The target was an SMI1 / KNR4 family protein from Eubacteriales.

Target sequence: MNESILEILKKMDKETPATKIMIEKVEKEWNISLPCEYKQLILFSNGIEGPIGKANYLSIWPINELIELNQEYAVDEFLPGIKYFGSDGGDMAYGFEFDHDRTTIIEIPFDSINKEEVKKYGESFFEFLIENNK

Starting nanobody, numbered sequentially along the chain: QVQLVESGGGLVQAGGSLRLSCAASGYTDSINAMGWYRQAPGKERELVAGIGRSKFNKYYADSVKGRFTISRDNAKNTVYLQMNSLKPEDTAVYYCAASESLLLDGPYWGQGTQVTVSS

Predicted starting complex, target first:
């Protein structure tokens, strides 16, 4: 991971690193490939949480909680092709949208029942972190 | 039925800290979220913080993000609210809540504990 990402992570509450096996379990269950930059973060810290940037809050859930949390929010039922990975610590979920061979980081309210309120951040997980840190 | 017992309220100077606790008992198997609401005189009750079955699924009102931390001890069926950097605007009665819904919209409420922050 580059120096700017490491500086962001120094300020956040961190967890014990995930294992490759834990990541592979989710990829197999969901039949998808998680973004490489996201996997680098999870292998460094299995989730992070705390204030970020000037006035933001970020929660990235541990990889071993993703399947259960996505089931609790009924994500597959309401938002096909989307998987949540965290939140802004409030009303907004952060997720991946999988579309063929493209994966986009997105934001959507937790109470949404369709994709109309999706806001796209782009395809780079590290750029998503840098944007939240502003 | 579910019973909720709060503790930890009190009087504190601005900038200080308090830790609230809420112990749940009864038929807790169906509870999907627990957390805290507050109500100041003349204001509507507002959600302050919530936590799902996963201790990583947390919610905070914008006014408390970064200052308050919610946590859960599943073995004790207890939820905690650590309140740091308290402001006079945090003065309210704090109510523990529990719900079968992740929206934390009831129906189980504690009796409330007073938090008073003096300037």
């Amino acid at each position: 991971m580059n120096e700017s990402i490491l500086e962001i992570l120094k300020k956040m509450d961190k967890e014990t690193p995930a294992t490759k096996i834990m990541i592979e379990k989710v990829e197999k269950e969901w039949n998808i490939s998680l973004p490489c930059e996201y996997k680098q973060l999870i292998l460094f810290s299995n989730g992070i949480e705390g204030p970020i940037g000037k006035a933001n809050y970020l929660s990235i859930w541990p990889i071993n909680e993703l399947i259960e949390l996505n089931q609790e929010y009924a994500v597959d039922e309401f938002l096909p092709g989307i998987k949540y990975f965290g939140s802004d610590g409030g009303d907004m979920a952060y997720g991946f949208e999988f579309d063929h061979d493209r994966t986009t980081i997105i934001e959507i309210p937790f109470d949404s029942i369709n994709k109309e309120e999706v806001k796209k951040y782009g395809e780079s997980f590290f750029e998503f972190l840098i944007e939240n840190n502003k | 039925q579910v019973q909720l017992v709060e503790s930890g309220g009190g009087l504190v100077q601005a900038g200080g800290s308090l830790r609230l606790s809420c112990a749940a008992s009864g038929y807790t198997d169906s509870i999907n979220a627990m957390g805290w609401y507050r109500q100041a005189p003349g204001k509507e009750r507002e959600l302050v913080a919530g936590i799902g079955r996963s201790k990583f699924n947390k919610y905070y009102a914008d006014s408390v993000k970064g200052r308050f931390t919610i946590s859960r001890d599943n073995a004790k069926n207890t939820v905690y609210l650590q309140m740091n950097s308290l402001k006079p605007e945090d003065t309210a009665v704090y109510y523990c809540a529990a719900s079968e819904s992740l929206l934390l919209d009831g129906p189980y409420w504690g009796q409330g504990t007073q938090v008073t922050v003096s300037s």

All structures and binding effects here were computed, and would need confirming by experiment.

## Mutant 1: position 102

Predicted affinity following L to G at position 102, in CDR3, turned out lower than for the starting design, the first reference. The leucine had rested against target E72 and Y73. Glycine has no side chain to cover that surface, which may be why the mutant could not be placed reliably.

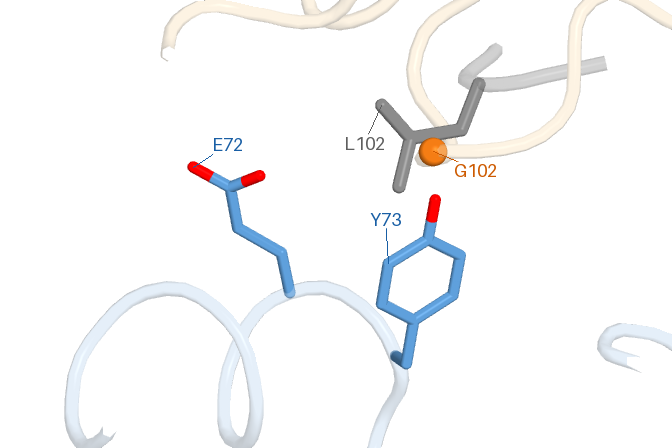
L to G at position 102 near target E72 and Y73, with the old side chain gray, the new one orange and target residues blue. The close-ups each come from a single predicted structure, whose polar contacts are dashed; the description keeps to bonds found in a majority of the models.

## Mutant 2: position 102

When L to N at position 102 was introduced, predicted binding held about steady, and the reference stayed. Asparagine kept contact with target Y73 and hydrogen-bonded to the backbone of target E72, while binder F56 gained a backbone hydrogen bond to target S59. A polar residue of similar size could apparently stand in for leucine.

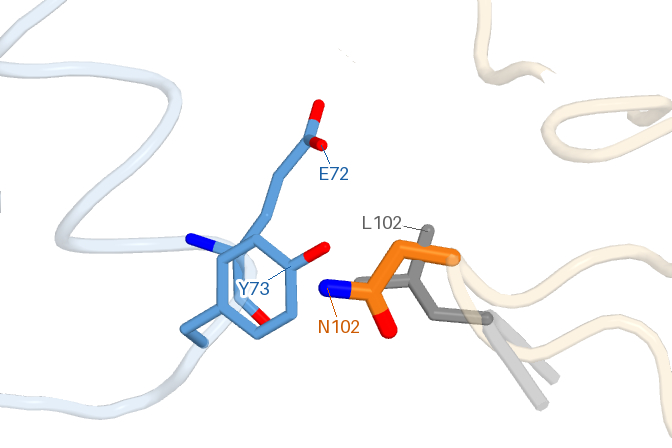
L to N at position 102, with target E72 and Y73.

## Mutant 3: positions 54 and 57

Next came S to T at position 54 and N to G at position 57, both in CDR2, giving a far looser predicted binder. Binder S54 had hydrogen-bonded to target E65, and binder N57 had touched target L69 and Y73, hydrogen-bonding to the latter. No dependable complex emerged, and either the added branch or the missing amide could have been responsible.

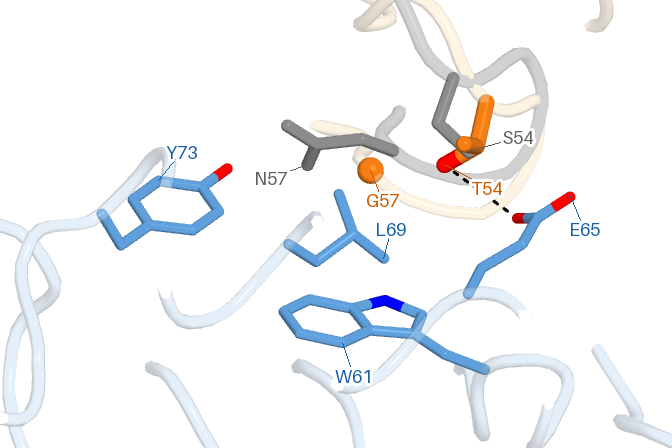
S to T at position 54 and N to G at position 57, with target W61, E65, L69 and Y73.

## Mutant 4: position 58

With K to H at position 58, in CDR2, the predicted result was a loss of affinity. The lysine had formed a salt bridge with target E49. The mutant's placement was uncertain, but histidine, shorter and mostly neutral, probably could not replace that charge pair.

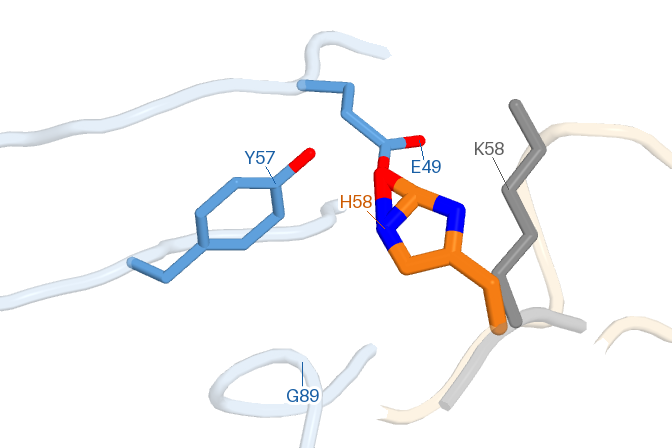
K to H at position 58, with target E49, Y57 and G89.

## Mutant 5: position 54

Introduced into the binder, S to N at position 54 gave a greatly improved computed affinity and became the reference. Serine had hydrogen-bonded only to target E65, whereas asparagine also bonded to target E68 and lay against L69. Its longer reach and donor amide seemed to suit this acidic helix, although binder L102 lost contact with target E72.

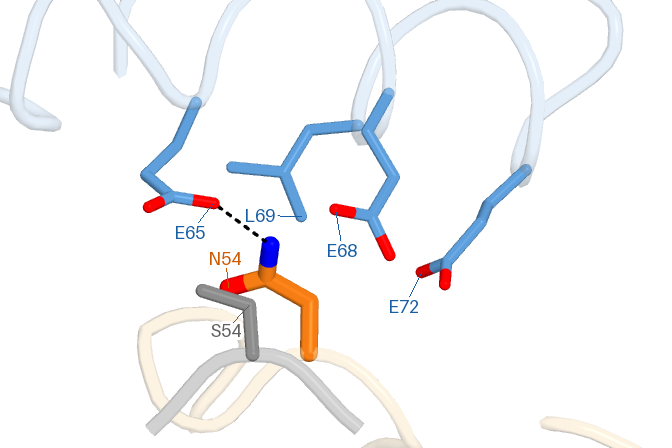
S to N at position 54, with target E65, E68, L69 and E72.

## Mutant 6: position 59

Modelled affinity after Y to V at position 59, in CDR2, was essentially unchanged, so tyrosine stayed. Both residues leaned on target G90, suggesting that this loop contact did not require a ring.

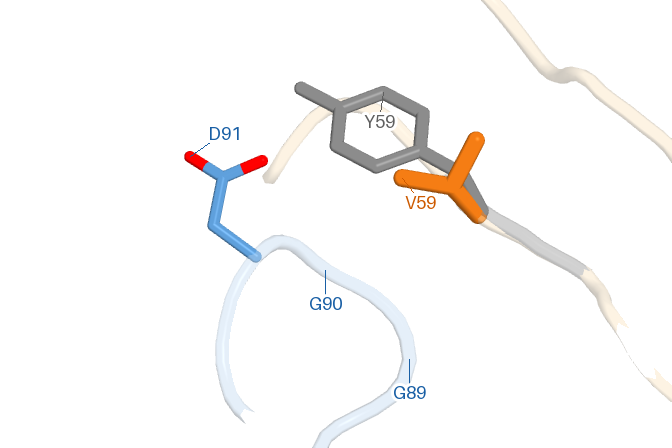
Y to V at position 59, with target G89, G90 and D91.

## Mutant 7: position 54

When N to L at position 54 went into the reference, predicted binding declined sharply. Leucine still touched target E65, E68 and L69, but its side chain could not hydrogen-bond to the glutamates, the likely cost. Binder F56 also lost contact with target E65. New salt bridges, from binder R53 to target E68 and E72 and from binder K55 to target E15, did not compensate.

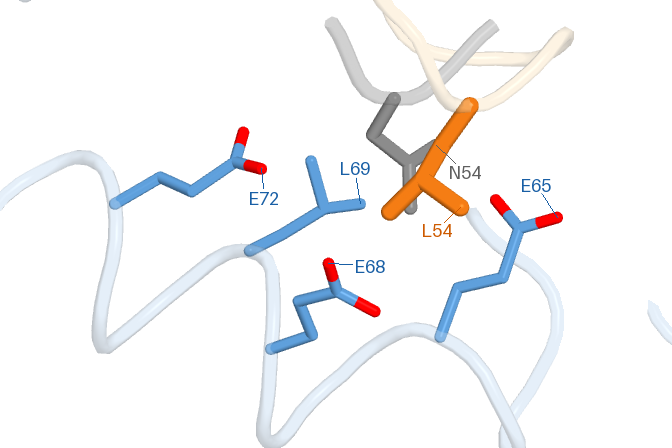
N to L at position 54, with target E65, E68, L69 and E72.

## Mutant 8: position 59

The next mutation, Y to E at position 59, was predicted to bind about as tightly as the reference and was not kept. Glutamate maintained contact with target G90 but sat near the like-charged target D91. Binder N54 lost its bond to target E68 while binder L102 regained target E72, so the changes may have offset each other.

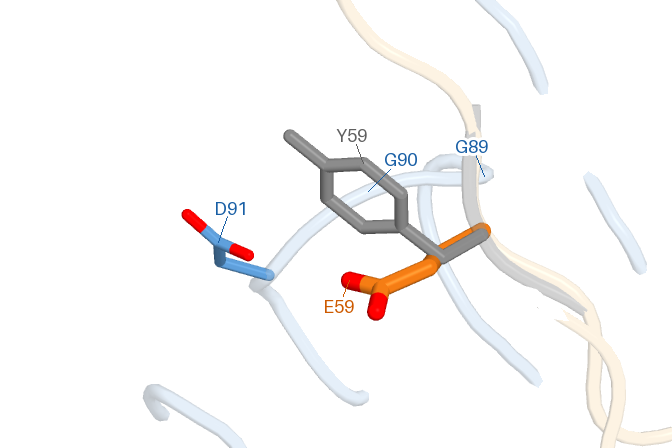
Y to E at position 59, with target G89, G90 and D91.

## Mutant 9: position 56

With F to R at position 56, in CDR2, the result was weaker predicted binding. Phenylalanine had nestled against target P62 and E65. Arginine kept P62 and a backbone hydrogen bond to target W61, and added a salt bridge to target E15, but left E65. Binder N57 also lost target L69. The site appeared to prefer a ring to an extra charge pair.

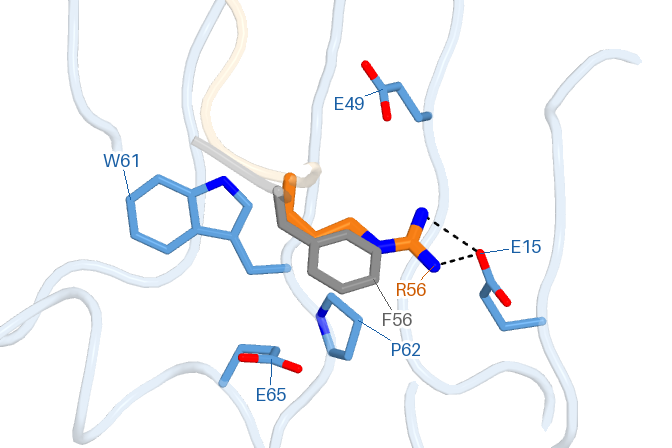
F to R at position 56, with target E15, W61, P62 and E65.

## Mutant 10: position 103

Introduced into CDR3, L to F at position 103 improved the computed affinity and was carried forward. Leucine had made no lasting contact, whereas phenylalanine reached target F110 and D111. Binder L102 also recovered target E72. This packing plausibly outweighed two losses: the bond from binder N54 to target E68, and binder N57's contact with target L69.

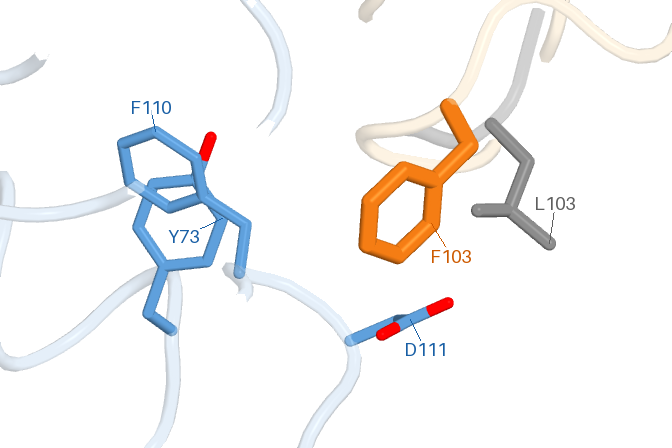
L to F at position 103, with target Y73, F110 and D111.

## Mutant 11: position 54

Predicted affinity following N to V at position 54 came out far lower. Valine touched target E65 and L69 but lacked the hydrogen bond to E65, again suggesting a need for a donor. Binder F56 shifted its contacts, and binder N57 and F103 lost packing against target Y73 and D111, respectively.

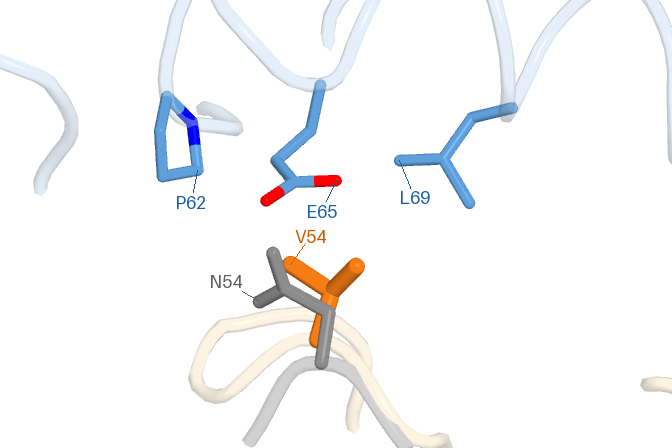
N to V at position 54, with the old binder overlaid on the new pose beside target P62, E65 and L69.

## Mutant 12: positions 102 and 103

When L to Y at position 102 and F to Y at position 103 were introduced together, modelled binding fell steeply. Binder Y102 kept target Y73 but lost E72, while binder Y103 lost target F110 and only grazed D111. Extra bulk at 102, the hydroxyl at 103, or both may have spoiled the fit.

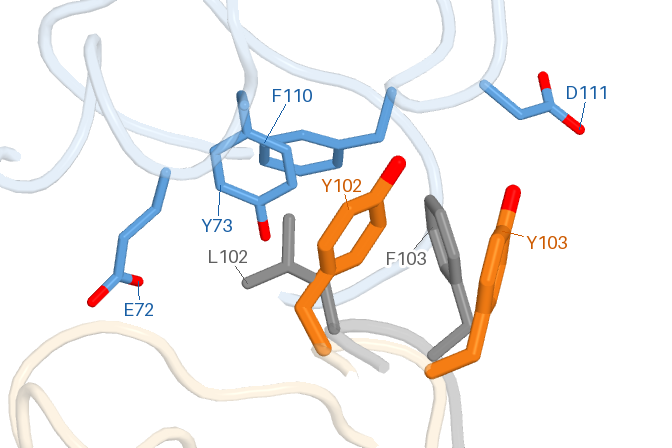
L to Y at position 102 and F to Y at position 103, with target E72, Y73, F110 and D111.

## Mutant 13: positions 54 and 102

This mutant paired N to R at position 54 with L to G at position 102, and was predicted to be a far looser binder. It replaced the amide bonded to target E65 and the leucine covering target E72 and Y73. With no trustworthy structure, and glycine already unfavorable alone, arginine's share remained unclear.

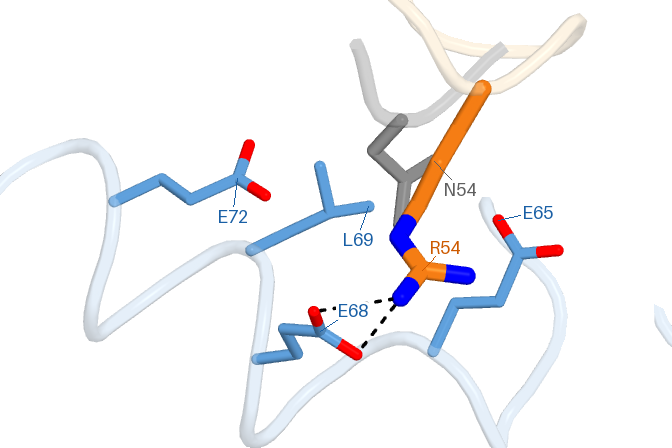
N to R at position 54, with target E65, E68, L69 and E72.

## Mutant 14: position 102

With L to W at position 102, the predicted result was a large loss of binding. Tryptophan merely brushed target E72 and F78, giving up leucine's contact with target Y73, and binder F103 came away from target F110. The indole was probably too bulky for this spot.

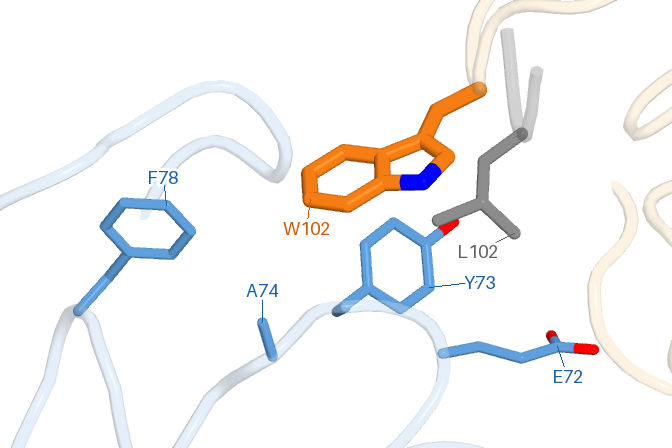
L to W at position 102, with target E72, Y73, A74 and F78.

## Mutant 15: positions 59 and 106

Introduced together, Y to H at position 59 and G to N at position 106 improved the predicted affinity, and both entered the reference. Where tyrosine had simply touched target G90, histidine hydrogen-bonded to its backbone and to target Y73, and met target F110. Binder N54 regained target E68, and binder R53 added a backbone hydrogen bond to target E72. Position 106, in CDR3, made no stable contact before or after, so histidine seemed the likelier contributor, though neither mutation was tested alone.

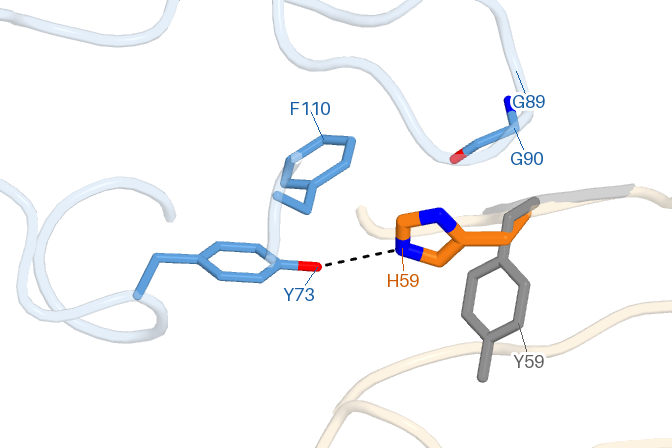
Y to H at position 59, with target Y73, G89, G90 and F110.

## Mutant 16: position 54

Computed affinity following N to D at position 54 turned out far lower, so asparagine stayed. Aspartate still touched target L69, but lost the hydrogen bonds and put a negative charge near target E65 and E72. Since the two side chains have nearly the same shape, repulsion and the missing donor were the likely causes.

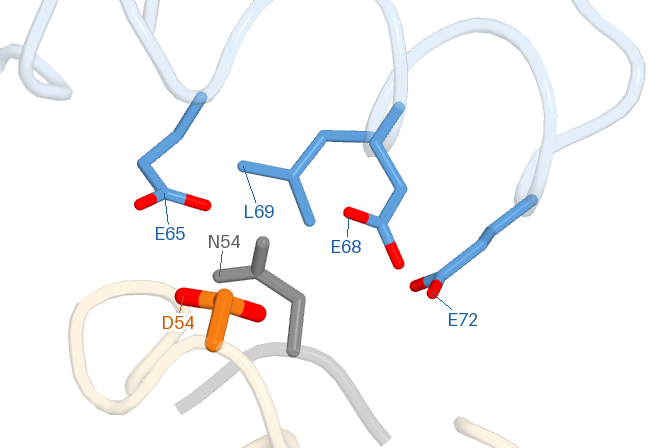
N to D at position 54, with target E65, E68, L69 and E72.

## The final design and the target's preferences

Mutant 15 was best overall, carrying N54, H59, F103 and N106, and was predicted to bind far better than the start.

Final sequence: QVQLVESGGGLVQAGGSLRLSCAASGYTDSINAMGWYRQAPGKERELVAGIGRNKFNKHYADSVKGRFTISRDNAKNTVYLQMNSLKPEDTAVYYCAASESLFLDNPYWGQGTQVTVSS

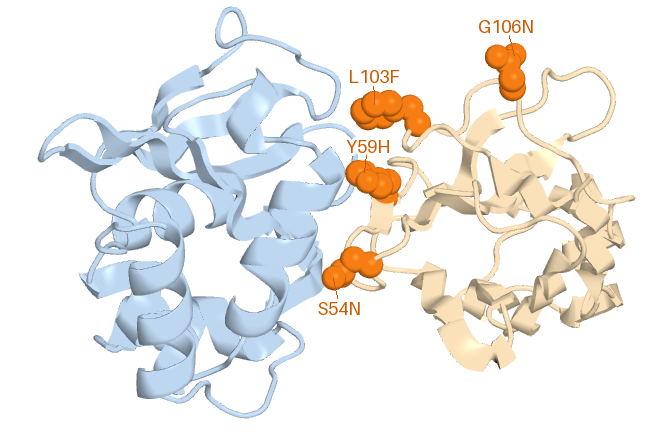
The final complex, with the target pale blue, the binder pale orange and mutated side chains as orange spheres.

The predictions favor a neutral hydrogen-bond donor, preferably asparagine, at binder position 54, facing the target's acidic helix. Around it, they favor aromatic F56 against target P62, and K58 paired with target E49. Binder N57 and H59 both bonded to target Y73, although neither was tested in isolation, and position 59 also tolerated valine and glutamate. Framework Y60 and K65, never mutated, contacted the target loop around G89.

In CDR3, they favor a medium-sized residue at 102 against target Y73, and phenylalanine at 103 against target F110. They argue against leucine, valine or aspartate at 54, arginine at 56, histidine at 58, glycine or tryptophan at 102, and paired tyrosines at 102 and 103.